Interviewer: The target is the bacterial UPF0235 protein ENN18_04620: MFLQPSTDGVLLRVYVQPKASREGIAGYHGDALKIRLKAPPVEGEANAACIRFLASLFGLPQTNLSIKTGHKSRLKLIEMEGVSIEEIRKVIVAQPALSS

The starting nanobody, numbered sequentially along its chain, is: QVQLQESGGGSVQAGGSLKLSCAASGRTDDIYLMGWFRQAPGQDREFVATITRYLAARYADSVKGRFTISRDNAKNTGYLQMNSLKPEDTAVYYCAATSGIYSRRSEDYDYWGQGTQVTVSS

Designer: All structures and effects on binding here are a model's predictions, with nothing measured.

Interviewer: What do the nanobody substitutions T52N in CDR2 and I101P in CDR3 do?

Designer: This candidate is predicted to bind better and becomes the current lead. T52 only grazes the target, whereas N52 hydrogen-bonds to the backbone of target S56 and L57, near a helix end. Neither I101 nor P101 makes lasting contact. Meanwhile, binder R58 loses its hydrogen bond to target G59 and its salt bridge with E87, and binder Y102 leaves target L60. Asparagine's longer reach may outweigh those losses, but proline could also help by stiffening CDR3.

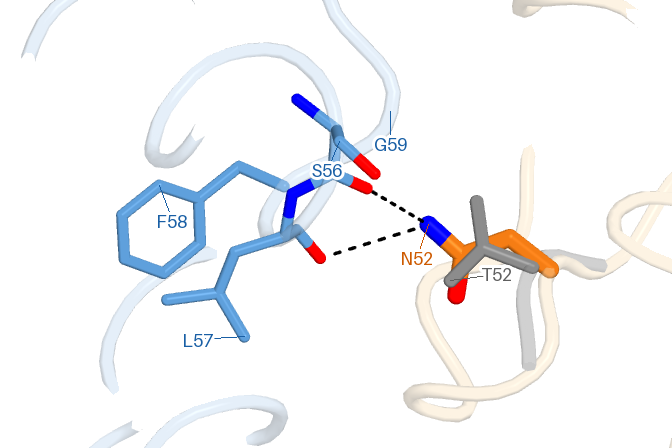
T52N beside target S56, L57, F58 and G59, with the old side chain gray, the new one orange and target residues blue. Throughout, dashed lines are the polar contacts of just the one model drawn; the text follows the consensus of the predictions, so the two can differ.

Interviewer: How about Y32N in CDR1, together with N52T?

Designer: The pair underperforms in silico, so the lead stands. Binder Y32 rests against target S56 and hydrogen-bonds to its backbone; N32 offers a hydrogen bond without the packing. T52 touches and bonds to target S56 but misses L57. Binder R58 regains target G59 and E87, and binder Y54 picks up target F53, apparently without making up the difference.

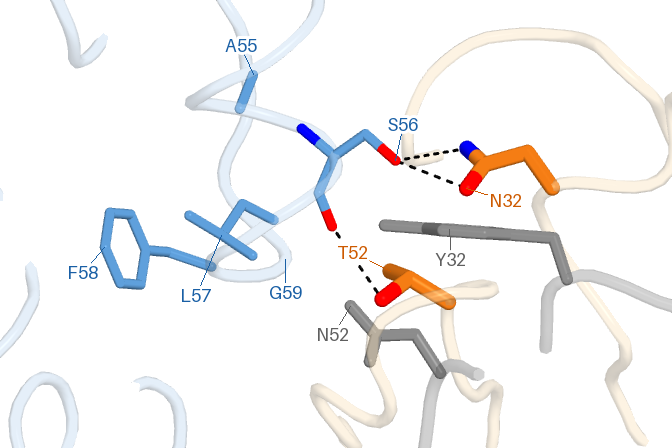
Y32N and N52T beside target residues A55 to G59.

Interviewer: What happens with Y102T in CDR3?

Designer: It outperforms the current lead in silico and is carried forward. Both side chains lie against target G59, in the loop after the helix, so the contacts don't explain the gain. They do suggest that this spot can be covered without a large ring.

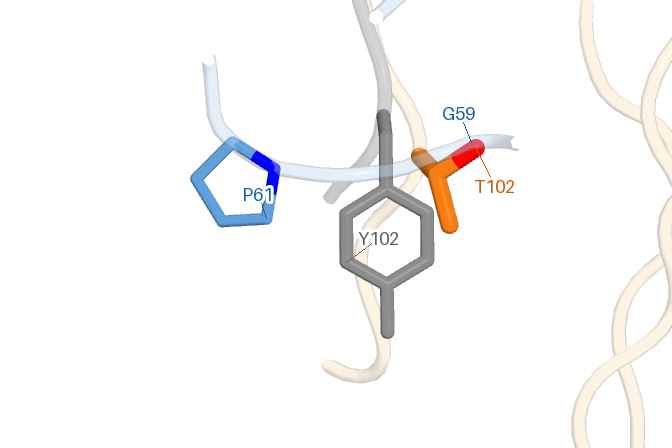
Y102T near target G59 and P61.

Interviewer: And Y54H with L55N, both in CDR2?

Designer: That candidate is predicted to bind far worse, and it cannot be placed reliably on the target. In the lead, Y54 lies against target S56, L57 and Q95, while L55 brushes target V91 and A94. Making both more polar may weaken a largely nonpolar contact, though their effects can't be separated.

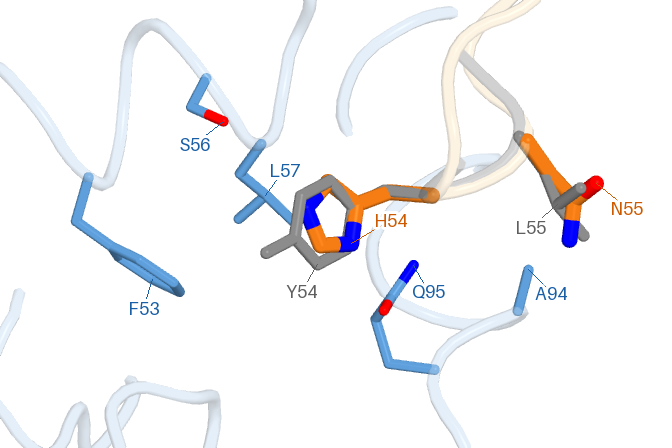
Y54H and L55N laid onto the earlier design's pose, near target S56, L57, A94 and Q95.

Interviewer: What does Y32L do?

Designer: It underperforms by a wide margin in silico. The tyrosine's packing and hydrogen bond at target S56 both disappear, and leucine finds no stable contact. It is shorter and has no hydroxyl, so hydrophobicity alone seems insufficient here.

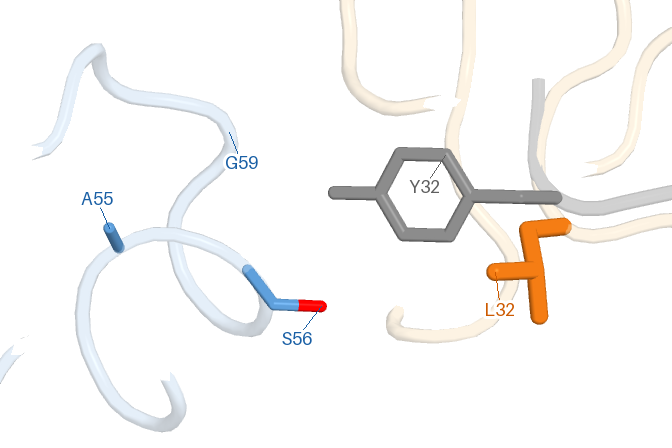
Y32L beside target A55, S56 and G59.

Interviewer: How does N52S fare?

Designer: It is predicted to bind much worse. No dependable binding arrangement emerges. Serine can donate a hydrogen bond, but it is probably too short to engage the backbone of target S56 and L57 as the asparagine amide does.

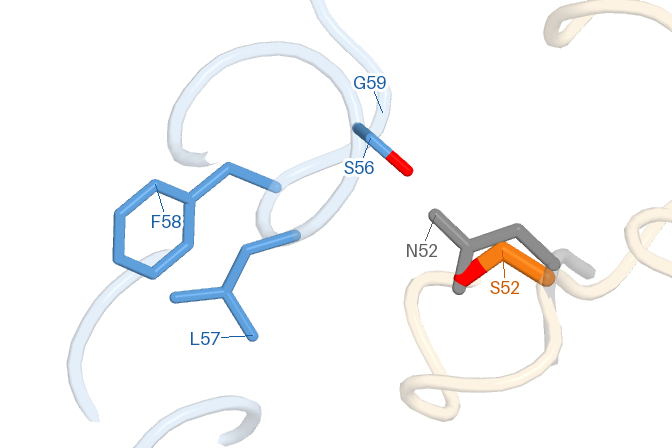
N52S beside target residues S56 to G59.

Interviewer: What about R58K in CDR2?

Designer: In silico, it underperforms heavily. Binder R58 hydrogen-bonds to the backbone of target F58, whereas lysine only skims target F58, G59, L60 and E87. Since the positive charge is preserved, the likely requirement is the reach and hydrogen-bonding geometry of arginine's flat guanidinium group.

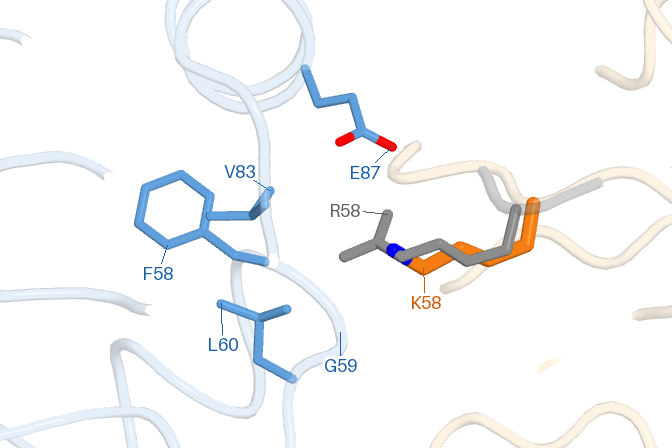
R58K with target F58, G59, L60, V83 and E87.

Interviewer: Suppose Y32N is combined with N52L?

Designer: The combination is predicted to bind far worse, and its placement is uncertain. It replaces the side chains that hold the backbone of target S56 and L57, which plausibly loosens the grip on the helix end. This pairing can't show which substitution costs more.

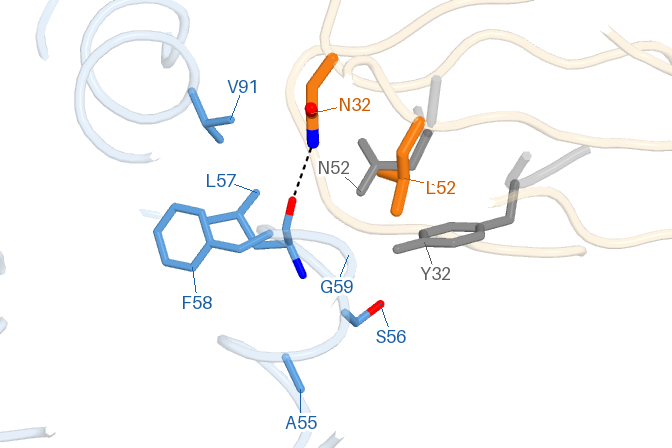
Y32N and N52L with target A55 to G59 and V91.

Interviewer: And T102V?

Designer: Valine greatly underperforms threonine in silico, leaving no trustworthy model of the complex. Binder T102 sits against target G59, and valine has nearly the same shape, with a methyl replacing the hydroxyl. Tyrosine also has a hydroxyl, so some polarity may matter, but no hydrogen bond to the target appears here to support that.

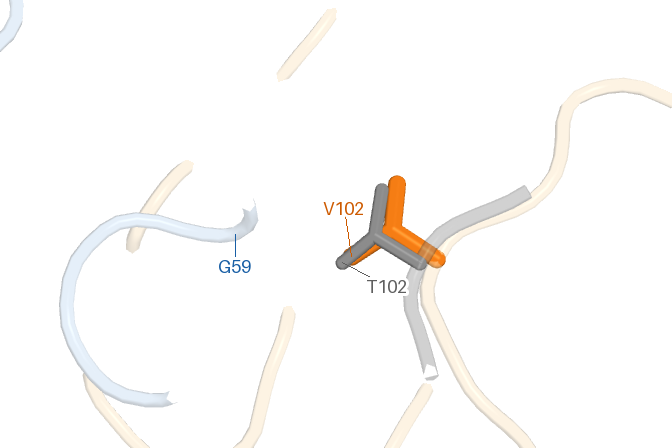
T102V next to target G59.

Interviewer: What comes of L55Y in CDR2?

Designer: This candidate is predicted to bind better and takes over as the current lead. Leucine makes only glancing contact with target V91 and A94, while tyrosine settles against A94. Its broad ring probably covers that small helical residue more fully, adding contact away from the hydrogen bonds around target S56.

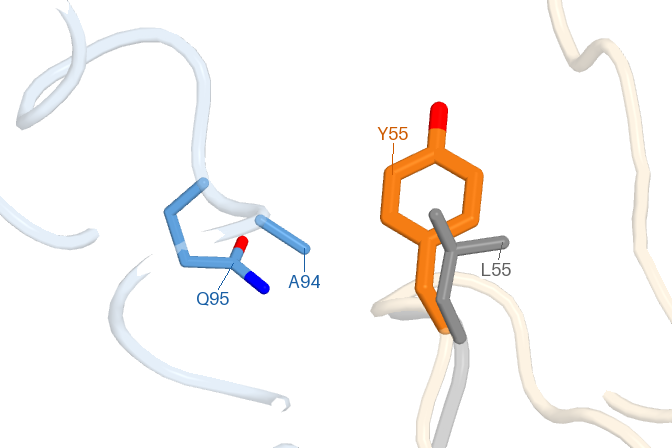
L55Y beside target A94 and Q95.

Interviewer: How do N52T and R58L do together?

Designer: They underperform sharply in silico, with no clear docking position. In the lead, N52 and R58 bond to the target backbone from S56 through F58. Threonine has less reach than asparagine, and leucine's side chain cannot hydrogen-bond, so either could contribute.

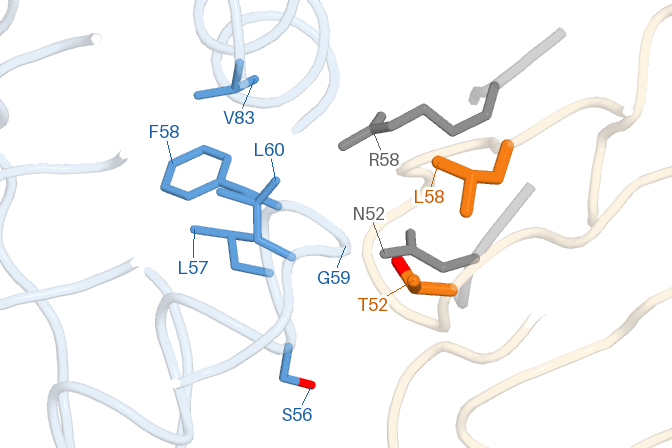
N52T and R58L with target S56 to L60 and V83.

Interviewer: What does Y32N do alone?

Designer: It is predicted to bind far worse than the current lead. N32 keeps no lasting hold on the target, giving up tyrosine's contacts with target S56. Taken with Y32L, this suggests that the position benefits from a ring for packing together with a hydroxyl at its tip.

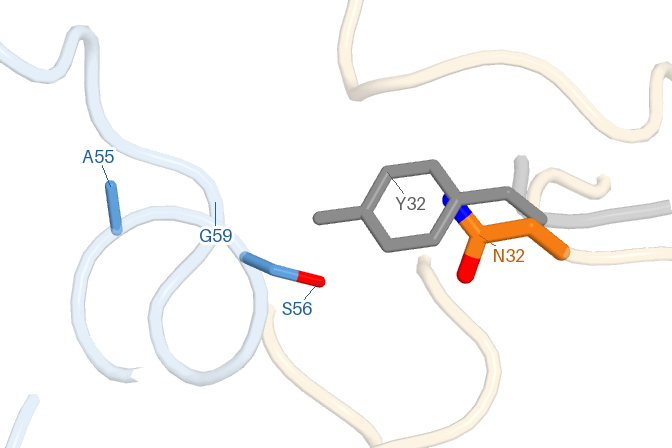
Y32N near target A55, S56 and G59.

Interviewer: And R58S?

Designer: This candidate, too, underperforms greatly in silico. The bond to the backbone of target F58 disappears, and serine makes no consistent contact in its place. A short polar side chain presumably cannot span the gap that arginine crosses.

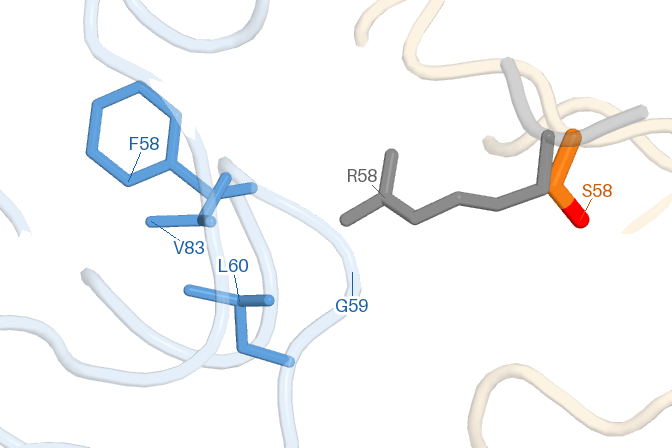
R58S with target F58, G59, L60 and V83.

Interviewer: What about N52L by itself?

Designer: The nanobody is predicted to bind much worse, and its position on the target is unresolved. Leucine is close to asparagine in size but lacks the amide that bonds to target S56 and L57. Alongside serine, it suggests that both reach and polarity count.

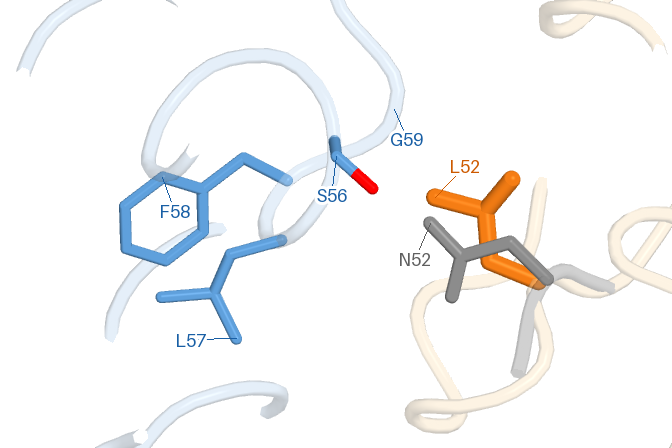
N52L laid onto the earlier design's pose, beside target S56 to G59.

Interviewer: How does Y32N fare with Y55G?

Designer: The pair underperforms the current lead by a large margin in silico. N32 again loses target S56, and G55, with no side chain, gives up target A94 and merely grazes V91. Binder R58 gains a bond to the backbone of target G59, without rescuing the result. Y32N is already very costly alone, so glycine's share is unclear.

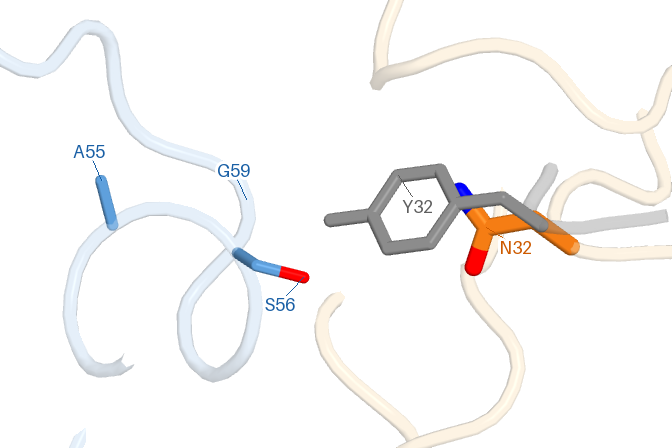
Y32N with target A55, S56 and G59.

Interviewer: What happens with Y55E and R58Y?

Designer: Together they are predicted to bind far worse, and no convincing complex forms. Glutamate puts a charge where a ring covers the nonpolar target A94, and tyrosine replaces the guanidinium that bonds to target F58. Both are plausible liabilities, but neither is isolated.

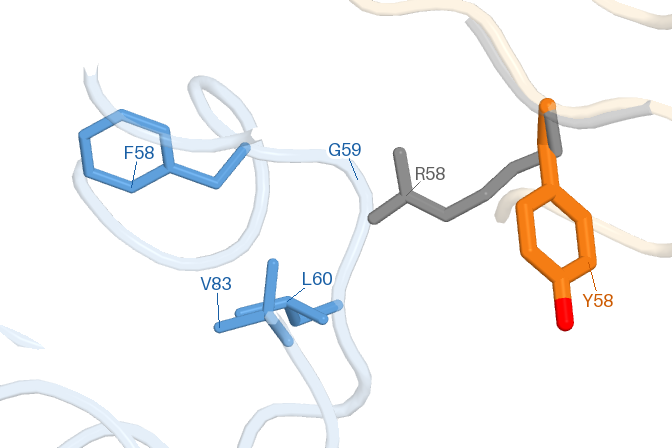
R58Y laid onto the earlier design's pose, near target F58, G59, L60 and V83.

Interviewer: And A56Y in CDR2?

Designer: It underperforms severely in silico, with no reliable placement. Binder A56 rests its methyl group on target F58. The likely explanation is crowding: where alanine already touches, there may be no room for an aromatic ring.

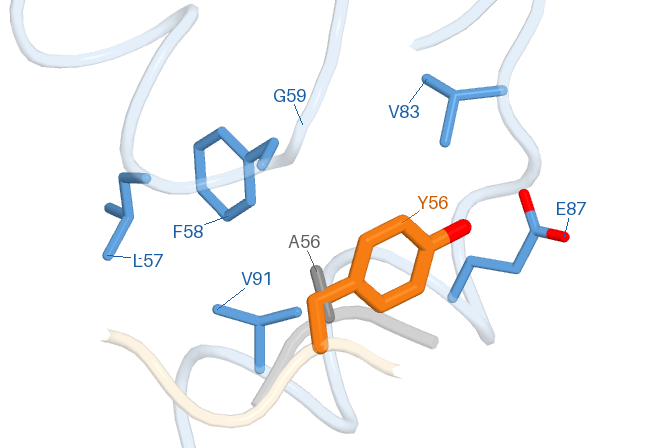
A56Y among target L57, F58, G59, V83, E87 and V91.

Interviewer: What does Y54I do?

Designer: It is predicted to bind far worse, and how it would sit is uncertain. Binder Y54 lies across target S56 and L57, and its backbone hydrogen-bonds to target Q95. Isoleucine could in principle keep that bond, but its branched side chain probably fits this surface less well than a flat ring.

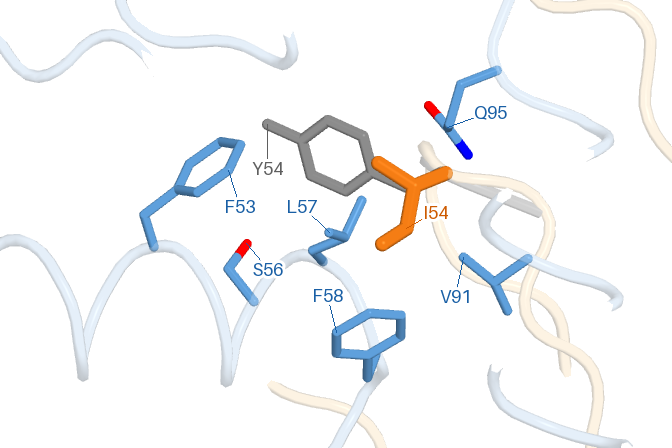
Y54I laid onto the earlier design's pose, near target F53, S56, L57 and Q95.

Interviewer: Which design comes out best overall?

Designer: The one carrying T52N, L55Y, I101P and Y102T. It is predicted to bind far better than the starting nanobody, and its interface is modelled with confidence.

Its sequence is: QVQLQESGGGSVQAGGSLKLSCAASGRTDDIYLMGWFRQAPGQDREFVATINRYYAARYADSVKGRFTISRDNAKNTGYLQMNSLKPEDTAVYYCAATSGPTSRRSEDYDYWGQGTQVTVSS

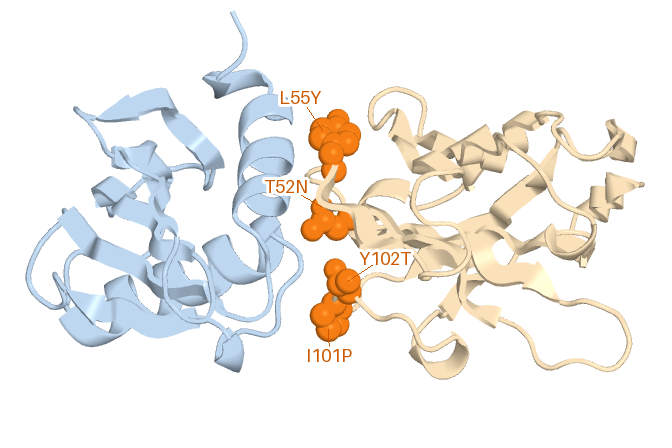
The final complex, with the target pale blue, the binder pale orange and side chains that differ from the start as orange spheres.

Interviewer: What does this target want from a binder?

Designer: The predictions favor hydrogen bonds to the target's backbone at the helix end, S56 to F58, surrounded by close packing. On the binder, Y32, N52 and R58 supply those bonds through a ring hydroxyl, an amide and a guanidinium. For packing, they favor tyrosine at 54 over target S56 and L57, tyrosine at 55 over target A94, a small alanine at 56 against target F58, and threonine at 102 against target G59. Binder P101 is retained, but its own contribution is unknown.

The changes to avoid are losing the rings at binder positions 32 and 54, shortening or removing the hydrogen-bond donors at 52 and 58, and adding a bulky ring at 56. Even conservative substitutions need care: R58K keeps the charge and T102V keeps the shape, yet both are predicted to bind far worse.